# Reshaping a nanobody against a bacterial potassium channel

The target is a voltage-gated potassium channel from Bacillaceae, possibly just one domain of it: MNYTNQDHIIIIGWNKKSESAINELLKSNQKVEVVLIDTLERSPVDVSNERVHYIQGSPTEKETLYKANINKAKSVIVFSDDTIPDSSLRDAKTLNVAIVV

The binder began as this 121-residue nanobody: EVQLVESGGGTVQPGGSLRLSCEVSGTLSRITLLGWDRQAPGKQRELVATILLGDVLIYADSVKGRFAISRDKDKNTVYLEMNNLKPEDTAVYYCDVYDYNPRTDRPTDSWGQGTQVTVSS

The predicted pose of the binder on its target:
């Protein structure tokens, strides 16, 4: 199912850090919409919330990104367990970038 | 009209390295994707590495830790540094750009002619 709105934030990867980031984004901005991309067969987020959407797919498949309407997105944030060095520095910087846009 | 010109391909032994370059010219509005695909004979074209929204790097699992994508905004050039090359990396590598014009609400997907990378034992 394709996401068709704009100015949304695309979150790539579901984990405890992206869960926290989504919650903070929704709290800090009452108009923001979030599109989560992960390969999980069932949405890990409550899609009954109109501001949270789930696209099942791999971010290395361009069709997944097109279903998330990346052209009209405000920003993309990647959360990966393999690429997190010092989490205190990296996570704060990543979250600040997402909030600004 | 957008044009992409790839260079830097060649033949190397397993474990070798290559650096691909892509010069992007023409009129661009808002680049959504700028990066590299590849296609081996008889296989489907696949994403190798791309830069999303000018900032976020995405790599295929098969190349993580071996390939590095980067961009020189001053020269409008994107690079792919390929290390520890394997026979499975043999393919034509295409640079592509997915550009979005918010004034006309029109996307444009453009790619170059490709550059051959051959890893032979």
């Amino acid at each position: 199912m394709n996401y068709t709105n704009q100015d949304h934030i695309i979150i790539i990867g579901w984990n405890k850090k992206s869960e926290s980031a989504i919650n903070e984004l929704l709290k800090s901005n009452q108009k923001v919409e979030v599109v989560l991309i992960d390969t999980l067969e069932r949405s890990p987020v409550d899609v009954s919330n109109e501001r949270v959407h789930y696209i099942q797919g791999s971010p290395t498949e361009k069709e997944t990104l097109y279903k998330a309407n990346i052209n009209k997105a405000k920003s993309v944030i990647v959360f990966s367990d393999d690429t997190i060095p010092d989490s205190s520095l990296r996570d704060a910087k990543t979250l600040n970038v997402a909030i600004v846009v | 009209e957008v044009q992409l010109v790839e260079s830097g391909g060649g033949t190397v032994q397993p474990g070798g390295s290559l650096r691909l370059s892509c010069e992007v010219s023409g009129t661009l509005s808002r680049i959504t994707l700028l990066g590299w695909d590849r296609q081996a004979p008889g296989k489907q074209r696949e994403l190798v590495a791309t830069i999303l929204l000018g900032d976020v790097l995405i790599y295929a699992d098969s190349v993580k830790g071996r390939f590095a994508i980067s961009r020189d905004k001053d020269k409008n050039t994107v690079y792919l540094e390929m290390n520890n090359l394997k026979p499975e990396d043999t393919a034509v590598y295409y640079c592509d750009v997915y550009d979005y014009n918010p004034r006309t609400d029109r996307p444009t997907d453009s790619w170059g002619q490709g550059t051959q990378v051959t890893v032979s034992s």

Residues are numbered sequentially along each chain, not by an antibody scheme. All structures and effects described here were computed, and none was measured in the lab.

The site spanned the target's helical Lys62, Leu65 and Tyr66, the loop residues Thr60 and Ile70 to Ala73, and the strand residues Ser75 and Val76. The nanobody's Asp37 and Asp96 formed salt bridges with target Lys62, while its CDR2 laid aliphatic side chains against target Leu65, Ile70 and Val76. Its CDR1 and CDR3 met around target Asn71.

Each design was built on the best one so far, called the reference, and compared with it.

## The helix face and its neighbors

The first design, Asp109Glu in the nanobody's CDR3, was predicted to be neutral. The aspartate had only grazed target Tyr66, whereas the longer glutamate reached target Lys62 and formed a salt bridge. Binder Leu33 also settled against that lysine, but binder Thr32 lost touch with target Ile70. With acidic partners already around the lysine, another may have added little. The reference was unchanged.

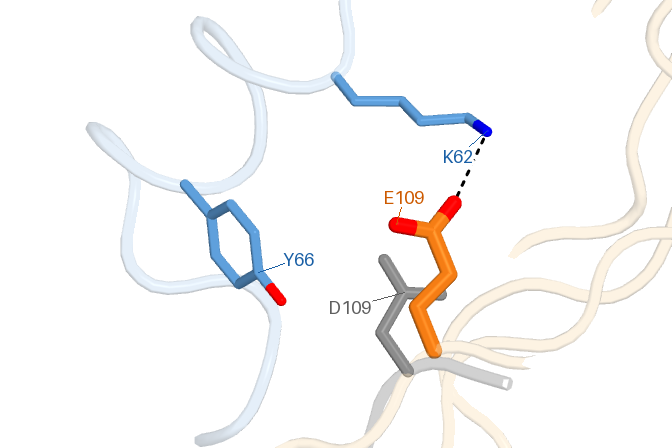
Asp109Glu near target Lys62 and Tyr66, with the old side chain in gray, the new one in orange and target residues in blue. In every panel, a dashed line is a polar contact in that particular model; some don't hold up in repeat predictions, and the text doesn't count them.

Val56Leu/Tyr98Gly was predicted to impair binding severely. In CDR2, Val56 had rested on target Val76, and in CDR3, Tyr98 had lain against target Tyr66 and hydrogen-bonded to Asn71. The variant could not be placed reliably and was dropped. Losing the large ring is a plausible cause, although the bulkier leucine may have contributed.

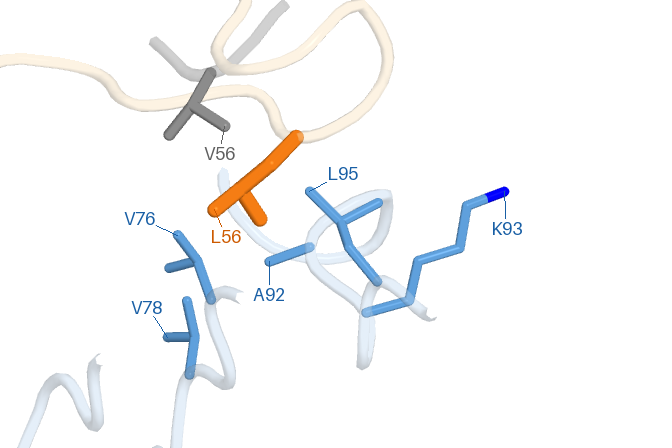
Val56Leu beside target Val76, Val78, Ala92, Lys93 and Leu95.

With Arg30Asn/Tyr98Arg/Asp109Glu, predicted affinity was higher. Asn30 in CDR1 gave up the arginine's hydrogen bond to the backbone of target Ala73. Arg98 packed less against target Asn71 than the tyrosine had, but still hydrogen-bonded to it and lay against Tyr66. Glu109 now both paired with target Lys62 and hydrogen-bonded to Tyr66, while binder Leu33 and Leu53 gained contact with target Lys62 and Ile70, respectively.

Arginine suits such a spot because its long stem can cover a ring while its tip donates hydrogen bonds. Since Asp109Glu alone had been neutral, the gain presumably needed at least one of the other mutations. All three were carried forward as the new reference.

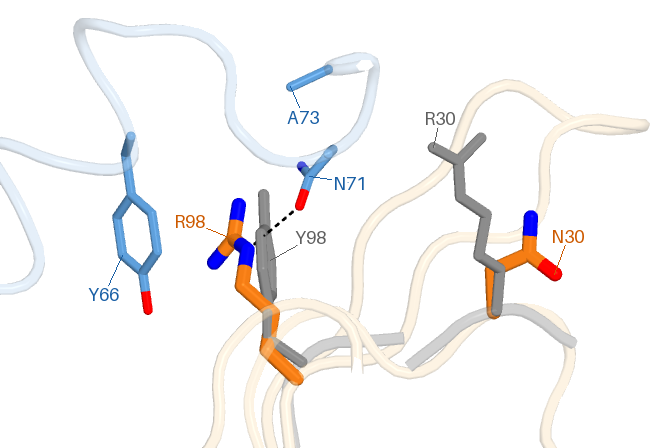
Tyr98Arg and Arg30Asn with target Tyr66, Asn71 and Ala73.

Tyr100Ser/Glu109Trp, both in CDR3, was predicted to destabilize the complex greatly. Tyr100 had covered target Asn71 and Lys72, and Glu109 had engaged target Lys62 and Tyr66. Serine offers far less surface than tyrosine, and tryptophan cannot form a salt bridge, so either could explain why no dependable binding arrangement emerged. Neither was kept.

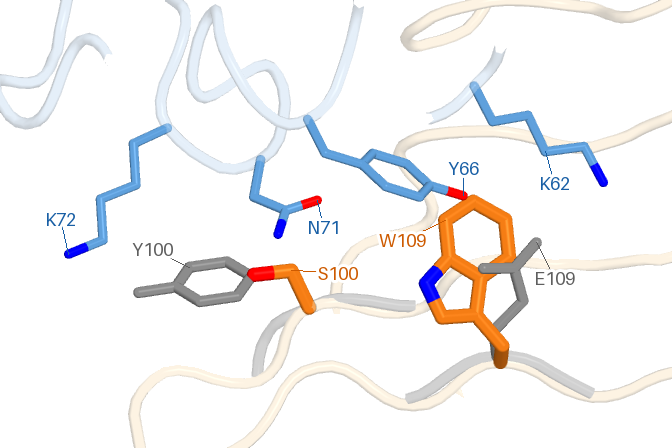
Glu109Trp and Tyr100Ser laid onto the reference pose, with target Lys62, Tyr66, Asn71 and Lys72.

## CDR2 and the hydrophobic patch

Predicted affinity was far lower for Leu52Pro/Leu53Val/Tyr100Gly. Binder Leu52 had sat against target Leu65 and Ile70, and Leu53 against target Ile70, Ser75 and Val76. The mutations trimmed this hydrophobic cover, constrained the CDR2 backbone and removed the ring over target Asn71 and Lys72. The model gave no trustworthy placement, and the three effects could not be separated. The reference stood.

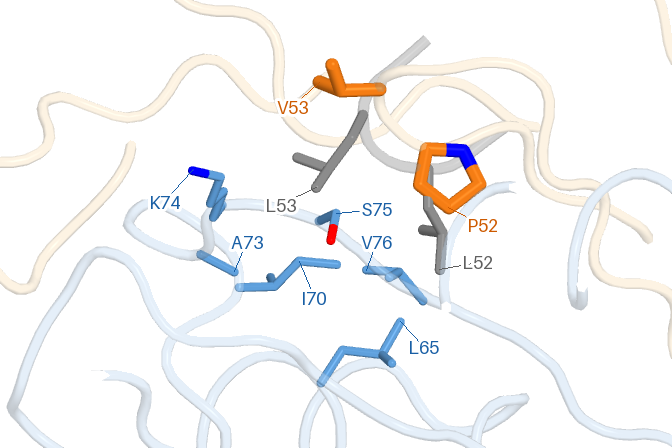
Leu53Val and Leu52Pro overlaid on the reference pose, with target Leu65, Ile70, Ala73, Lys74, Ser75 and Val76.

Asp55Asn/Tyr59Phe, in CDR2, left predicted binding about the same. Asp55 had lacked a steady partner, and Tyr59 had only brushed target Thr60. The nanobody shifted, bringing Asn55 just within reach of target Thr94 and Phe59 against target Ser88. These contacts brought no net benefit, and the mutations were set aside.

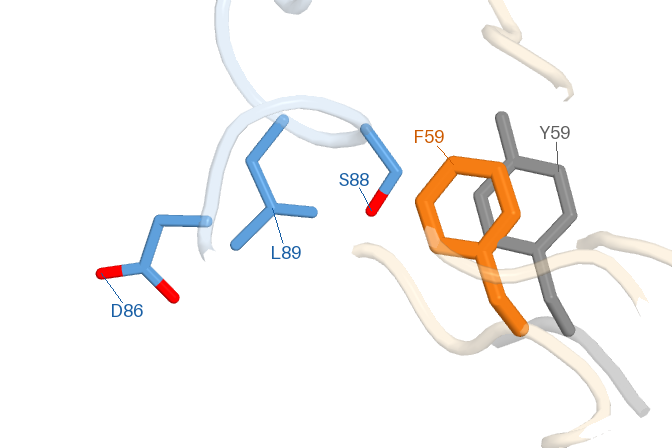
Tyr59Phe near target Asp86, Ser88 and Leu89.

## Around the target's Asn71

Arg98Gly was predicted to diminish binding sharply. Glycine replaced neither the packing on target Tyr66 nor the hydrogen bond to Asn71. The nanobody moved, and its Thr32 came away from target Ile70. As a lone mutation, this suggested that the side chain at 98 helps seat the binder, and the arginine stayed.

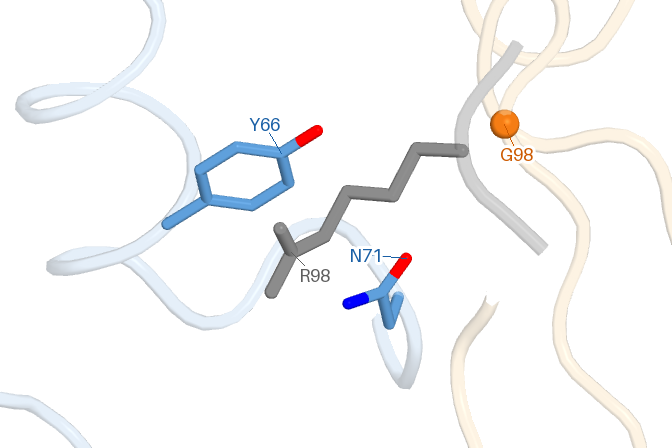
Arg98Gly opposite target Tyr66 and Asn71.

Ser29His/Pro107Ala was predicted to improve binding. Neither residue at CDR1 position 29 held a steady contact, and alanine at CDR3 position 107 skimmed target Asn71 much as proline had. Binder Thr32 even lost its packing on target Ile70. The contacts did not explain the gain, though altered loop flexibility is one possibility. This design became the reference.

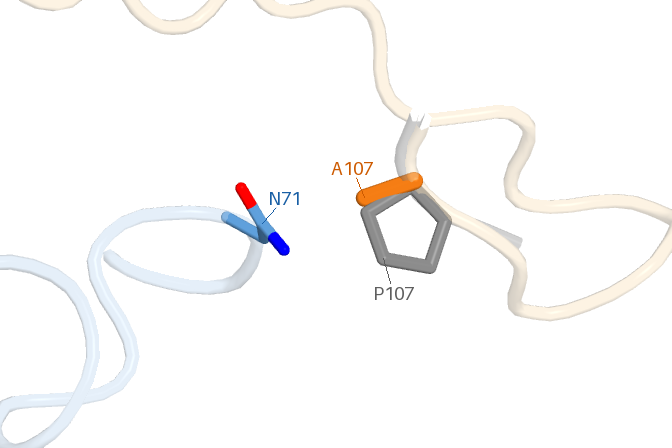
Pro107Ala next to target Asn71.

Thr32Val, in CDR1, was predicted to boost binding. Threonine had touched and hydrogen-bonded to target Asn71. Valine, similar in shape but with a methyl in place of the hydroxyl, gave up that bond and packed against both Asn71 and Ile70. Neighboring binder Leu33 also gained contact with target Tyr66. Nonpolar contact with the isoleucine was apparently worth more than the hydrogen bond, and Val32 joined the reference.

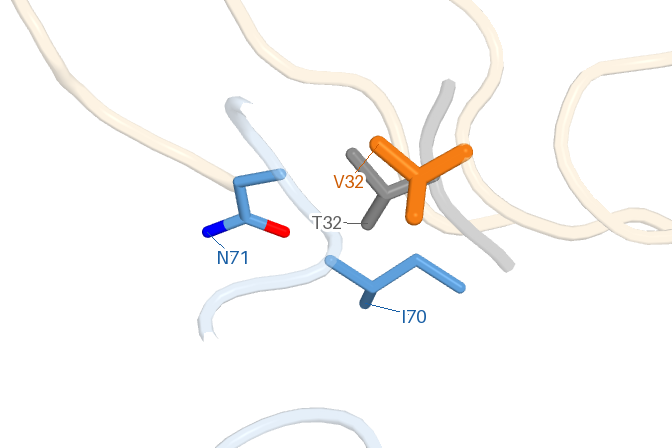
Thr32Val against target Ile70 and Asn71.

Val32Leu/Ile51Ser was predicted to be strongly deleterious, and the variant found no reliable position on the target. Leucine may have been too long for the space valine filled beside target Ile70 and Asn71. Alternatively, binder Ile51, which had no steady target contact, may have supported CDR2 from within in a way serine could not. Both mutations were discarded.

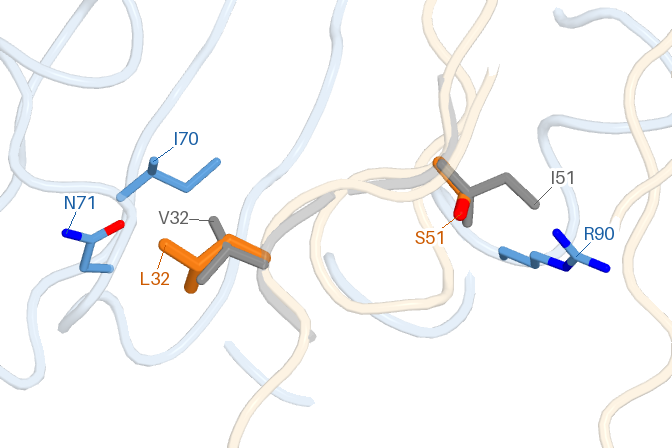
Val32Leu and Ile51Ser laid onto the reference pose, with target Ile70, Asn71 and Arg90.

Arg98Tyr, a return to the starting residue, gave much lower predicted affinity. The ring packed against target Tyr66 and Asn71, but the hydrogen bond to Asn71 was missing, as was the one from binder Glu109 to target Tyr66. Tyrosine had bonded to Asn71 in the starting design, so its fit seemed to depend on its neighbors. Arg98 was retained.

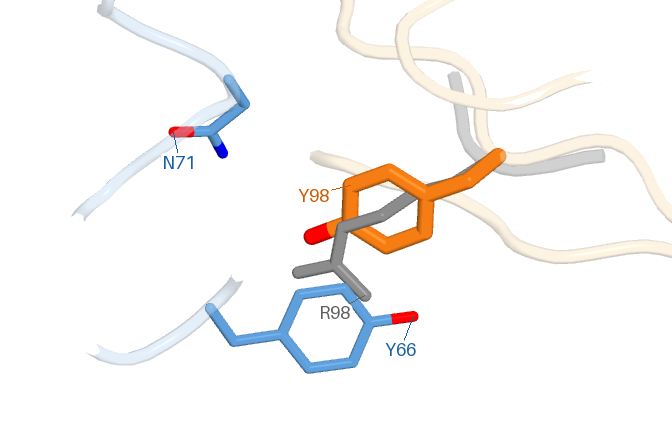
Arg98Tyr alongside target Tyr66 and Asn71.

## The CDR2 rim and the CDR3 center

Leu57Tyr was predicted to have essentially no effect on binding. Neither side chain at this CDR2 position made lasting contact with the target, which probably left the ring nothing to contribute. The reference kept its leucine.

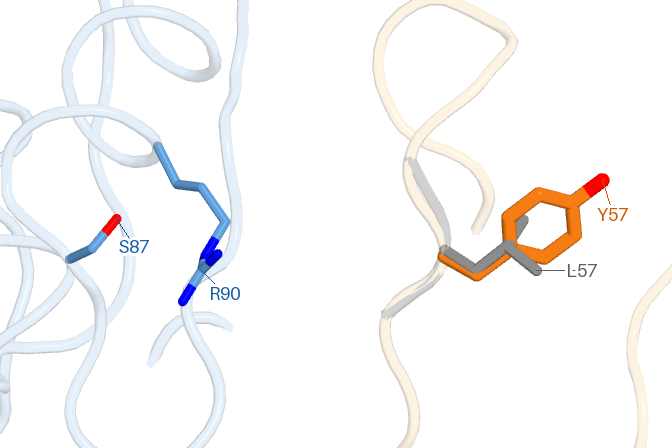
Leu57Tyr with target Ser87 and Arg90.

Asp55Gly was predicted to impair binding. Neither residue had a steady target partner, and binder Val56 actually gained contact with target Val78, so the contacts did not account for the loss. Glycine may have loosened the CDR2 turn. It was not adopted.

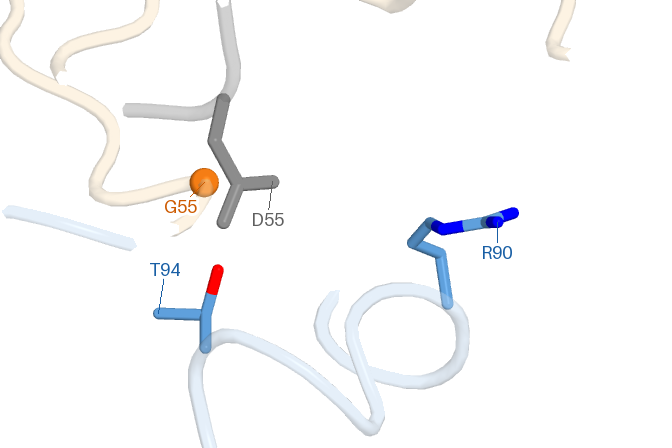
Asp55Gly near target Arg90 and Thr94.

For Asp55Trp/Val56Asn, predicted affinity fell steeply, and the complex could not be modelled with confidence. The pair put a bulky ring at the edge of the interface and a polar amide where binder Val56 had met target Val76. Crowding, lost hydrophobic contact or both could have been responsible, and the reference remained as it was.

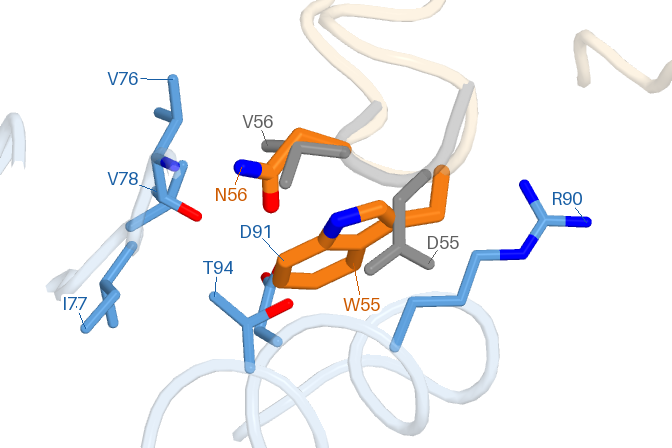
Asp55Trp and Val56Asn overlaid on the reference pose, with target Val76, Ile77, Val78, Arg90, Asp91 and Thr94.

Arg98Val was predicted to destabilize the complex markedly. The short side chain hardly reached target Tyr66 or Asn71 and could not hydrogen-bond. Target Tyr66 also lost its contacts with binder Leu33 and Glu109, suggesting that the arginine helped organize its neighbors. Valine was rejected.

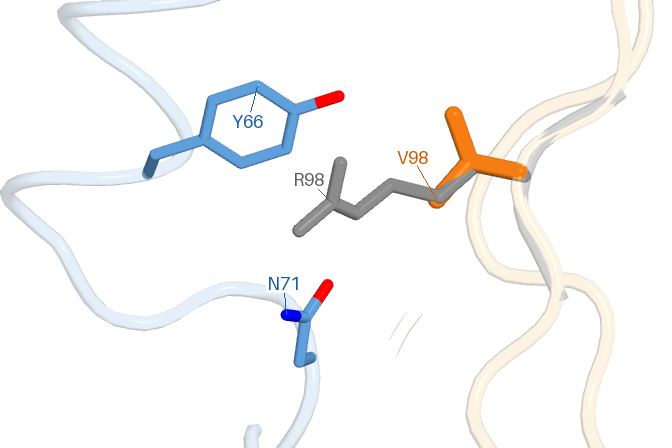
Arg98Val with target Tyr66 and Asn71, the earlier binder laid onto the new pose.

Asp55Glu/Arg98Lys was predicted to diminish binding drastically, although both mutations preserved charge. No credible placement was found, and the pair was dropped. Lysine lacks arginine's flat, multi-donor tip and may have served target Tyr66 and Asn71 poorly, but the longer acid at binder position 55 could also have been at fault.

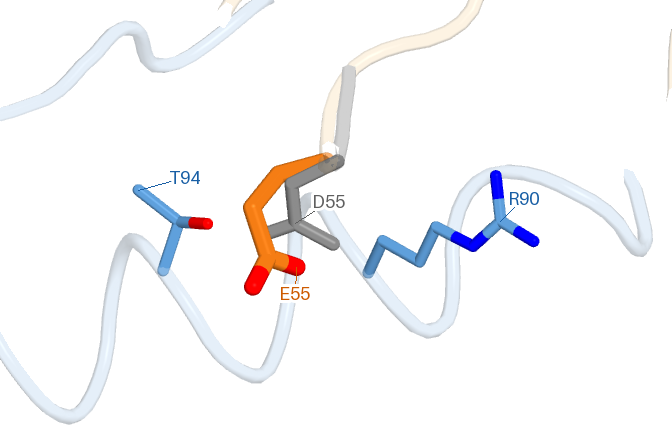
Asp55Glu laid onto the reference pose, near target Arg90 and Thr94.

## What the target wants

The best design overall carried Ser29His/Arg30Asn/Thr32Val/Tyr98Arg/Pro107Ala/Asp109Glu. Its interface was modelled confidently, and it was predicted to bind far better than the starting nanobody.

Its sequence was: EVQLVESGGGTVQPGGSLRLSCEVSGTLHNIVLLGWDRQAPGKQRELVATILLGDVLIYADSVKGRFAISRDKDKNTVYLEMNNLKPEDTAVYYCDVRDYNPRTDRATESWGQGTQVTVSS

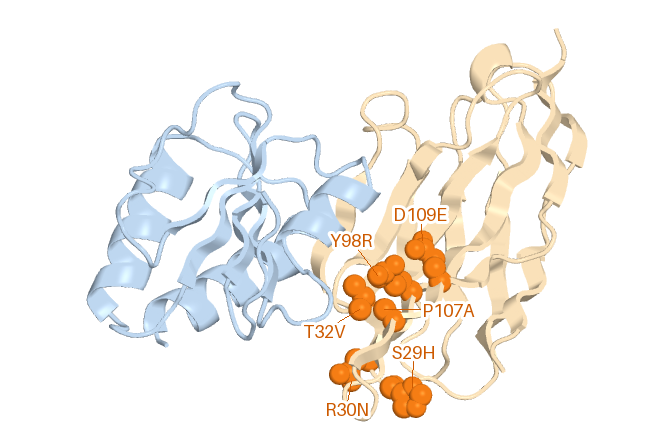
The final complex, with the target in pale blue, the binder in pale orange and the side chains that differ from the start as orange spheres.

The predictions favor a binder that meets the target's lysines with acids: Asp37, Asp96 and Glu109 around Lys62, and Asp105 at Lys72. At binder position 98 they favor arginine, long enough to lie along target Tyr66 and hydrogen-bond to Asn71, with Glu109 and Leu33 also engaging the tyrosine. At position 32 they favor a compact, nonpolar valine against target Ile70.

The final model also relied on binder Leu52, Leu53 and Val56 over target Leu65, Ile70 and Val76, on Leu47 and Ile58 by target Thr60, and on Tyr100 over target Asn71 and Lys72. Positions 52, 53, 56 and 100 were changed only in combinations, all predicted to be strongly deleterious, so keeping them is prudent, though their individual roles are unproven.

The clearest things to avoid, by these predictions, are glycine, valine or tyrosine in place of Arg98, and glycine at position 55. Charge-preserving swaps should not be assumed safe, and an added contact or salt bridge need not raise predicted affinity.